Substitutions in a minibinder against a HicA family toxin

The target was the type II toxin-antitoxin system HicA family toxin from Faecalicatena contorta.

Target sequence: MWYFFDILNSNKLTFDIICDIMCIKGIIMSTIEKRIKKFYRKPIPNDITFDDVETLAYYYGCIIKTGGKHGIKVAHVPSGTVIPIPRHGKNVEEAYIKQLKDLFDSIKEEQP

Starting binder sequence: SGEAFEKAFTEFIMFVIRALQNDDMIEKLRRDVQRYREKLGPNFFREIVRHIIRILRKYGGDREQFQKVIRILEAAL

A model of the two together, with the target as the first chain:
């Protein structure tokens, strides 16, 4: 009985933290939706970063493998597809964005 | 679609929340945290964890349960 009041007080403080964490979850999911929308804009944006590509790759069920000092590899294990993407700056070049779109579109079609 | 990704994200968030309330869940979080890092990707996972730690430090002060969870999350970065 003594600890019932302490549990309620602890739950109130934990409840505030739950609310803040759930807010972050909502904001972060909204950010993913915005990154997807930007990734598919026409004309292809010139400011798609490697971090954007990593987030979207994992979102669609791919993984990122390090390509050493020269870039990354986006791998889709179920299909065996691998897209090597060289790093020549912070942004991904348009030709690789086109390849990534083809991959992500094919994954979406497999999961109608 | 990203349904598996979104499910993993939601499960991770709820797992952290349960670990804040229950000592038994802390040990389960320690064992499972790397699985969520693998499902969400290291950069996205790091972003989530940094926000969670910031919140826990803001509200938790010196509470041992919160410090245990923070240490698990920091170790997974």
């Amino acid at each position: 009985m003594w600890y019932f009041f302490d549990i309620l007080n602890s739950n109130k403080l934990t409840f505030d933290i739950i609310c803040d964490i759930m807010c972050i979850k909502g904001i972060i999911m909204s950010t993913i939706e915005k990154r997807i929308k930007k990734f598919y804009r026409k004309p292809i944006p010139n400011d798609i970063t490697f971090d954007d590509v990593e987030t979207l790759a994992y979102y669609y069920g791919c993984i990122i493998k390090t390509g050493g000092k020269h870039g990354i590899k986006v791998a889709h294990v179920p299909s065996g597809t691998v897209i090597p993407i060289p790093r020549h700056g912070k942004n991904v070049e348009e030709a690789y964005i086109k390849q990534l779109k083809d991959l992500f579109d094919s994954i979406k079609e497999e999961q109608p | 679609s990203g349904e598996a990704f979104e499910k993993a994200f939601t499960e991770f968030i709820m797992f952290v929340i349960r670990a804040l309330q229950n000592d038994d869940m802390i040990e389960k979080l320690r064992r499972d945290v790397q699985r969520y890092r693998e499902k969400l990707g290291p950069n996205f996972f790091r972003e989530i964890v940094r926000h969670i730690i910031r919140i826990l430090r803001k509200y938790g002060g010196d509470r041992e349960q919160f410090q245990k969870v923070i240490r698990i999350l920091e170790a997974a970065l």

All structures and effects described here came from computational prediction and assessment of the interface, not from measurement.

The first candidate changed binder Ser1 to Asn and Phe5 to Met, and was a poorer predicted binder than the starting design, our initial reference. In the first helix, the Phe5 ring had rested against target Ile32, Tyr58 and Tyr59. Methionine kept the tyrosines but lost Ile32, suggesting that a flexible chain filled this site less well. Asn1 gained a hydrogen bond to target Gln111, while binder Glu6 lost its bond to target Tyr59.

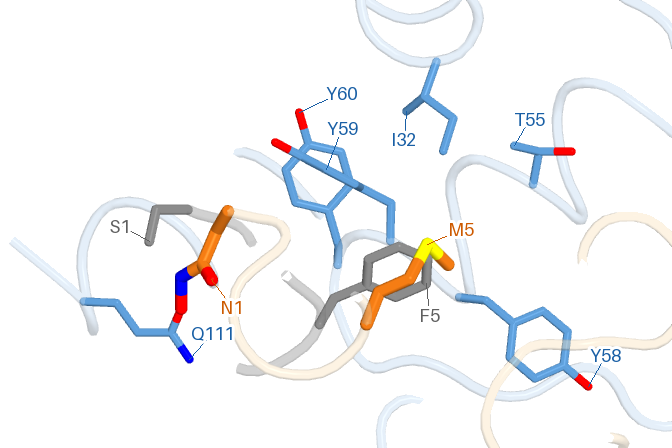
Ser1 to Asn and Phe5 to Met near target Ile32, Tyr58, Tyr59 and Gln111, with old side chains gray, new ones orange and target residues blue. These views use one predicted model apiece and draw its polar contacts as dashes; the discussion ignores those that don't recur across predictions.

Further along that helix, Ile17 to Val with Gln21 to Thr was predicted to impair binding. Valine still met target Ile18 and Ile21, though with one carbon fewer to bury. Gln21 had lain against target Thr14, which the shorter threonine only grazed. Either shortening may have loosened the fit.

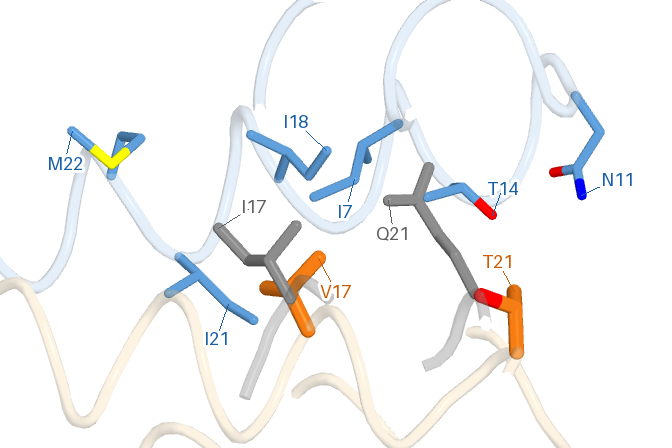
Ile17 to Val and Gln21 to Thr, with target Thr14, Ile18 and Ile21.

Next came Phe5 to Leu and Gly41 to Tyr, a pair expected to hurt. Leucine met target Met29 in place of Ile32, Tyr58 and Tyr59. The new tyrosine, in the loop before the binder's third helix, reached target Tyr59 and Gln111, and the whole pose shifted. A ring added nearby apparently did not make up for the one removed.

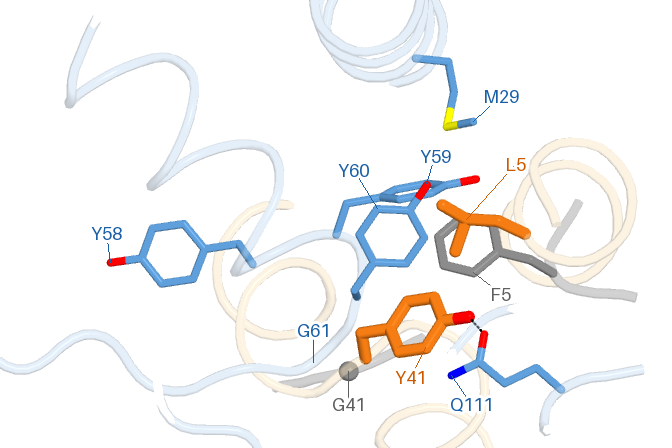
Phe5 to Leu and Gly41 to Tyr near target Met29, Tyr59 and Gln111, with the old binder laid onto the new pose.

Gly41 to Leu with Arg63 to Trp gave a much poorer predicted binder. Leu41 settled against target Ile32 and Tyr58, while binder Phe5 lost Tyr58, so the two side chains may have competed for space. In a later loop, Arg63 had lain against target Leu13, which tryptophan hardly reached. Either substitution could have been responsible.

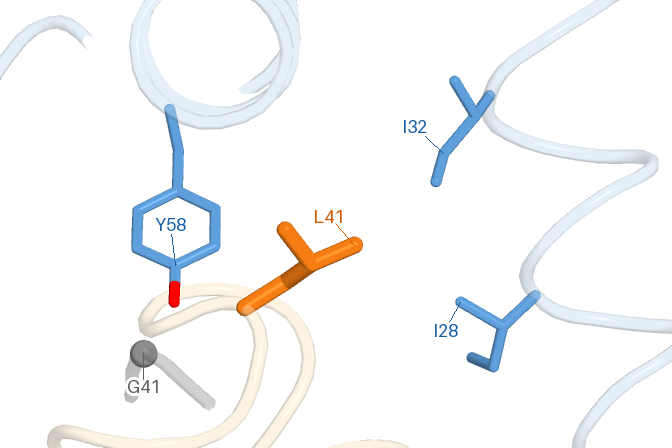
Gly41 to Leu beside target Ile28, Ile32 and Tyr58, with the old binder laid onto the new pose.

Glu47 to Pro, together with Phe66 to Val, was expected to hurt badly. Glu47 had formed a salt bridge with target Arg35, and Phe66, in the fourth helix, had covered target Ile17. Neither replacement kept a stable contact. Proline also lacks the backbone hydrogen that a helix needs, so it may have distorted the third helix.

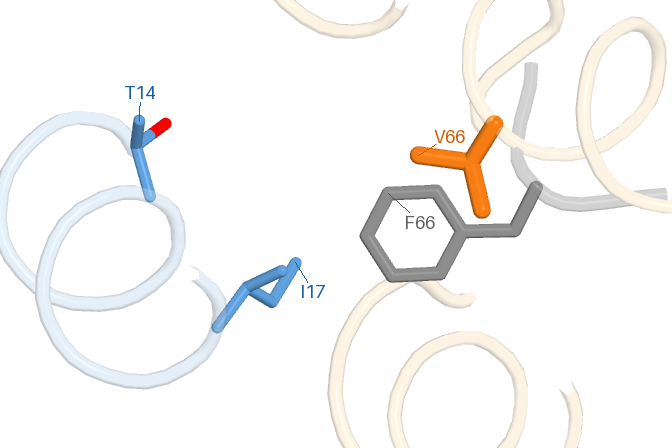
Phe66 to Val, with target Thr14 and Ile17.

With Leu40 to Tyr and Asn43 to Ser, the candidate was a poorer predicted binder. Position 40, in the second helix, only brushed target Tyr58 with either side chain. Asn43, early in the third, had hydrogen-bonded to target Asp51 and Glu54, whereas serine bonded only to Glu54. Binder Phe5 and Glu6 also lost contacts with the target's tyrosines, which left the cause uncertain.

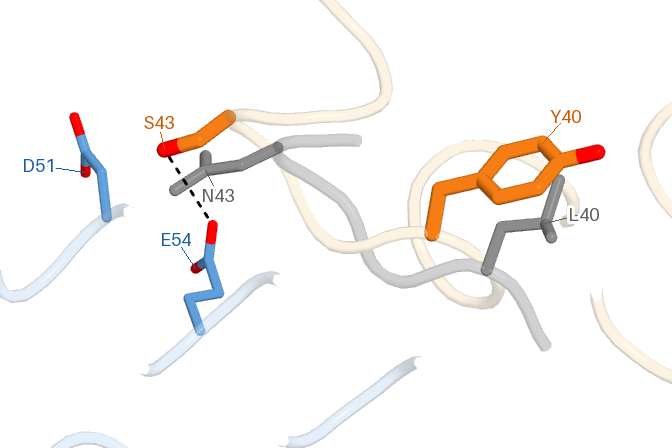
Asn43 to Ser and Leu40 to Tyr, with target Asp51 and Glu54.

Phe5 to Asp with Arg63 to Lys was predicted to impair binding severely. The complex could not be placed with confidence, so there were no new contacts to read. Lysine preserved the charge at 63, but aspartate put a charge where a ring had met target Ile32, Tyr58 and Tyr59. Stripping water from a carboxylate is costly, making aspartate the likelier cause.

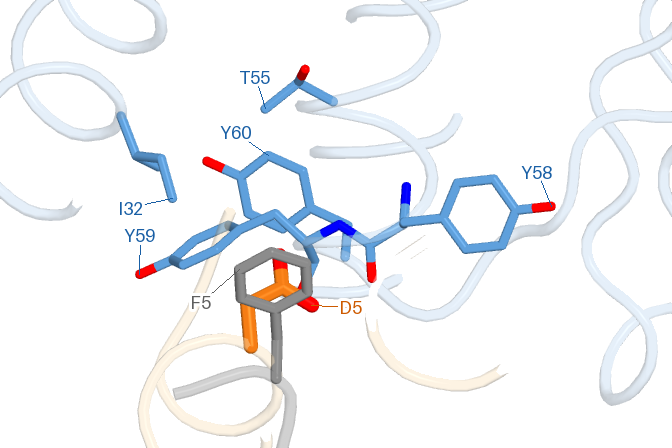
Phe5 to Asp near target Ile32, Tyr58 and Tyr59, with the variant laid onto the earlier design's pose.

Asn43 to Val with Tyr59 to Lys was predicted to improve binding, and this candidate became the reference. Binder Tyr59, in the third helix, had lain against target Leu13, Ile17 and Asp20, hydrogen-bonding to the last. Lysine kept the Ile17 contact and formed salt bridges with target Asp16 and Asp20, a natural match for that acidic patch. Valine traded the hydrogen bonds of Asn43 for packing against target Thr55. Both changes were plausible contributors.

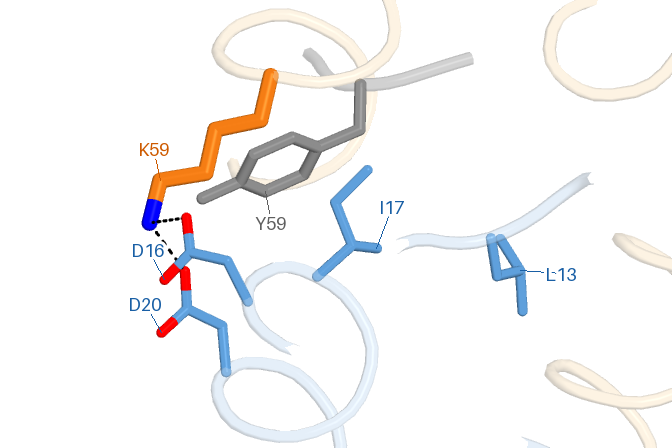
Tyr59 to Lys, with target Leu13, Asp16, Ile17 and Asp20.

On this new reference, Phe5 to Val and Leu20 to Gln were expected to hurt considerably. Valine lost target Ile32 and scarcely reached the tyrosines, so being hydrophobic was probably not enough at position 5. Position 20, in the binder's first helix, stayed at the fringe of the interface. Salt bridges appeared from binder Arg46 and Glu47 to target Asp51 and Arg35, without rescuing the candidate.

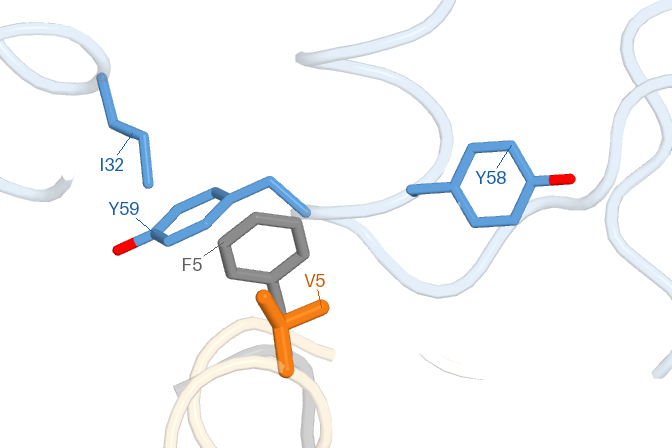
Phe5 to Val, with target Ile32, Tyr58 and Tyr59.

Pairing Phe5 to Asp with Gln21 to Ala produced a far poorer predicted binder. Aspartate found no lasting partner, the pose moved, and binder Glu6 and Thr10 lost their hydrogen bonds to target Tyr59 and Lys25. Position 21 had no stable contact before or after, so the evidence pointed mainly to the missing ring.

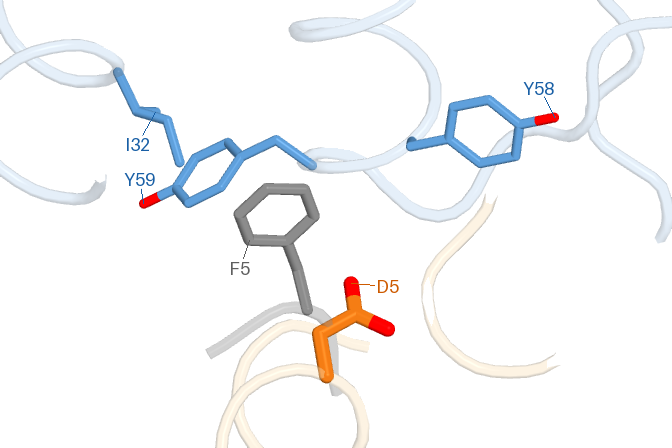
Phe5 to Asp, with target Ile32, Tyr58 and Tyr59.

Phe9 to Leu with Leu40 to Ala left predicted binding about the same, and the reference stayed. One helical turn from Phe5, binder Phe9 had met target Ile24, Lys25 and Ile28. Leucine kept the latter two and picked up Met29, suggesting that this site did not require a ring. Alanine, like Leu40 before it, only skimmed target Tyr58.

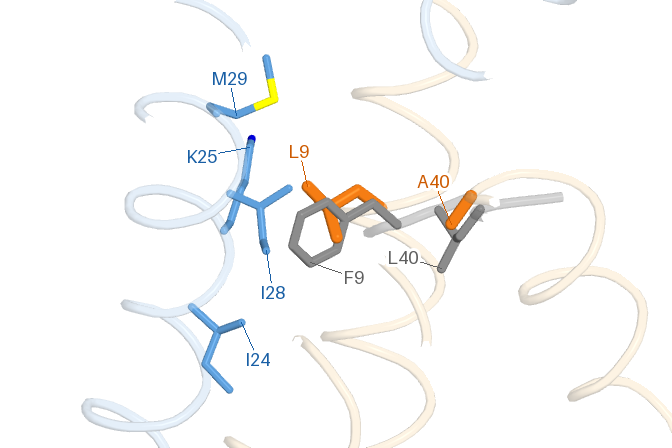
Phe9 to Leu and Leu40 to Ala, with target Ile24, Lys25, Ile28 and Met29.

Pro42 to Gly and Ile48 to Ala were together expected to help, and both were carried into a new reference. Proline, at the start of the third helix, had rested on target Tyr58. Glycine instead offered a backbone hydrogen bond to target Glu54, as did the neighboring binder Val43. The exposed amides at the start of a helix suit a carboxylate, and proline has no amide hydrogen to give. Alanine surrendered most of the packing of Ile48 against target Ile24 and Ile28, so whether it contributed or was merely tolerated remained open.

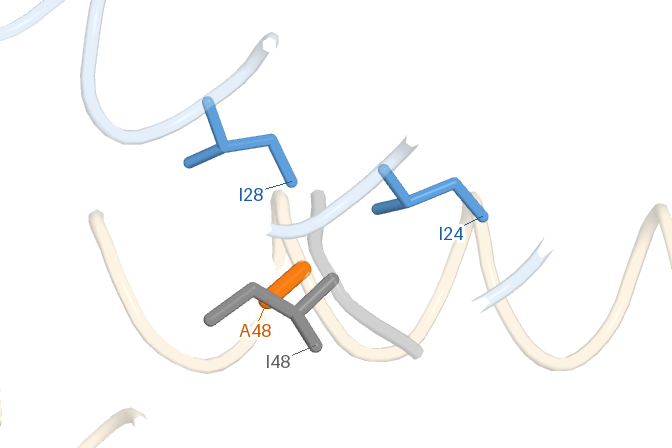
Ile48 to Ala, with target Ile24 and Ile28.

Phe9 to Leu, now with Met14 to Gln, made little predicted difference and was not kept. Leucine reproduced the ring's contacts with target Lys25, Ile28 and Met29. Binder Met14 had only grazed target Met22, so glutamine had little to lose. The salt bridge from binder Glu47 to target Arg35 disappeared at no evident cost.

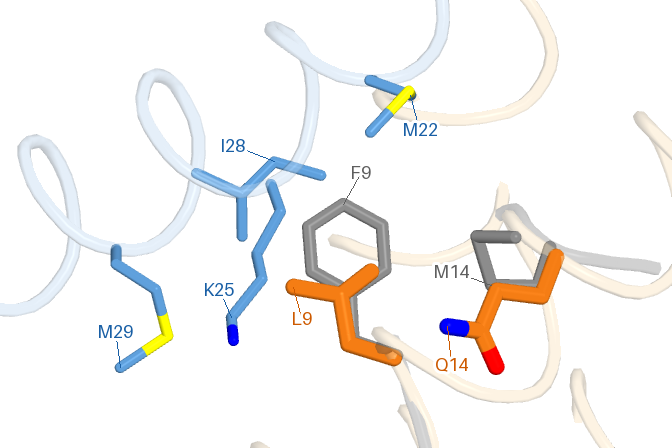
Phe9 to Leu and Met14 to Gln, with target Met22, Lys25, Ile28 and Met29.

Combining Phe9 to Leu with His51 to Tyr was essentially neutral for predicted binding, so the reference stood. Leucine again held the same target residues. In the third helix, His51 had lain on target Ile24 and Ile28, and tyrosine lay on Ile24 and Ile27. Either ring seemed able to cover this hydrophobic surface.

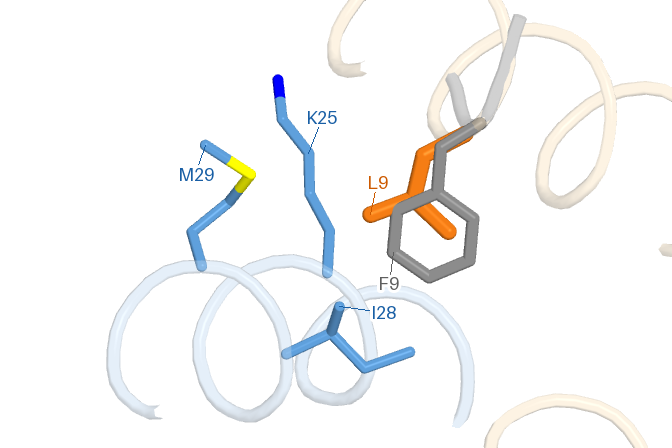
Phe9 to Leu, with target Lys25, Ile28 and Met29.

Phe9 to Gln with Gly42 to Ala was predicted to impair binding sharply. Glutamine kept target Lys25 but lost Ile28 and Met29, while alanine preserved the backbone bond to target Glu54. Since leucine had been tolerated at position 9, the likely problem was a polar amide facing a greasy surface, although an effect of alanine could not be excluded.

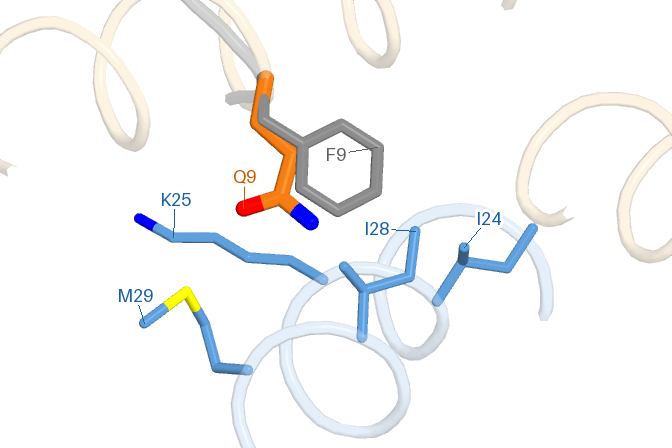
Phe9 to Gln, with target Ile24, Lys25, Ile28 and Met29.

The candidate with Lys39 to Tyr and Ala48 to Met was a poorer predicted binder. Position 39, in the second helix, remained only marginally in touch with target Tyr58. Methionine restored packing against target Ile28, so the contacts did not explain the decline. Extra bulk at 48 may have kept the helices from sitting close.

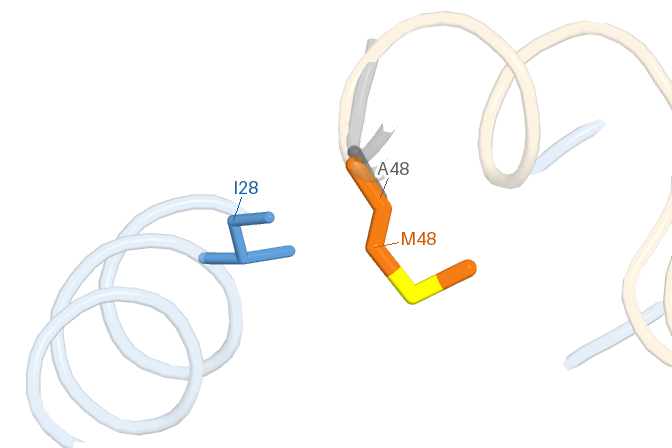
Ala48 to Met, with target Ile28.

Phe9 to Leu with Phe44 to Asn was predicted to improve binding, and became the reference. Phe44, in the third helix, had rested against target Ile28, Ile32 and Thr55. Asparagine gave up the isoleucines but stayed against Thr55 and hydrogen-bonded to its backbone. Leu9 kept the contacts of Phe9, and binder Phe5 gained target Met29. Because Leu9 had appeared in neutral candidates, Asn44 was the likelier source of the gain, though it was never tried alone.

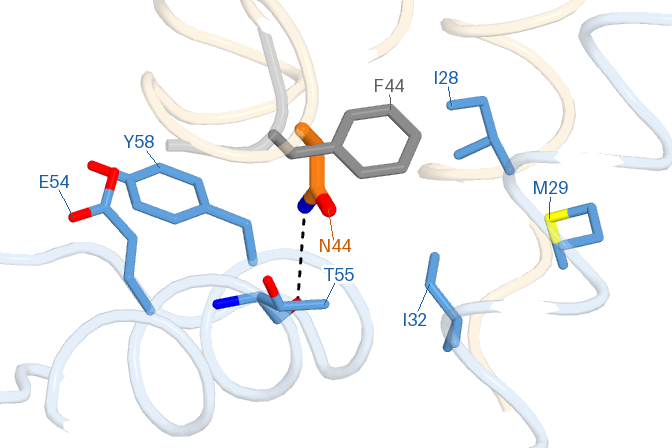
Phe44 to Asn, with target Ile28, Ile32 and Thr55.

That candidate was the best overall, a far better predicted binder than the start, with a confidently modelled interface. It carried Phe9 to Leu, Pro42 to Gly, Asn43 to Val, Phe44 to Asn, Ile48 to Ala and Tyr59 to Lys.

Final binder sequence: SGEAFEKALTEFIMFVIRALQNDDMIEKLRRDVQRYREKLGGVNFREAVRHIIRILRKKGGDREQFQKVIRILEAAL

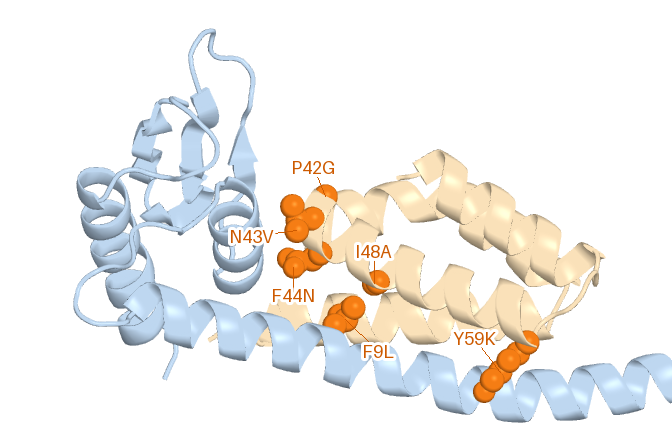
The final complex, with the target pale blue, the binder pale orange and the side chains that differ from the start as orange spheres.

For this target, the predictions favored hydrophobic cover along its helical face. The clearest preference was phenylalanine at binder position 5, against target Met29, Ile32, Tyr58 and Tyr59, since every candidate that replaced it fared worse. Position 9 accepted leucine or phenylalanine. Binder Ile13, Ile17, Ile52 and Ile55 covered the stretch from target Ile17 to Lys25, with a ring at 51 over target Ile24 and Phe66 over target Ile17.

Around that core, the predictions favored well-placed polar groups: binder Lys59 facing target Asp16 and Asp20, the backbone of Gly42 and Val43 facing target Glu54, and Asn44 reaching the backbone of target Thr55, with a small residue at 48. They argued against charge or lost bulk at 5, a polar side chain at 9, proline within the third helix and large residues at 41. Because substitutions came in pairs, each of these single-position preferences remained an inference.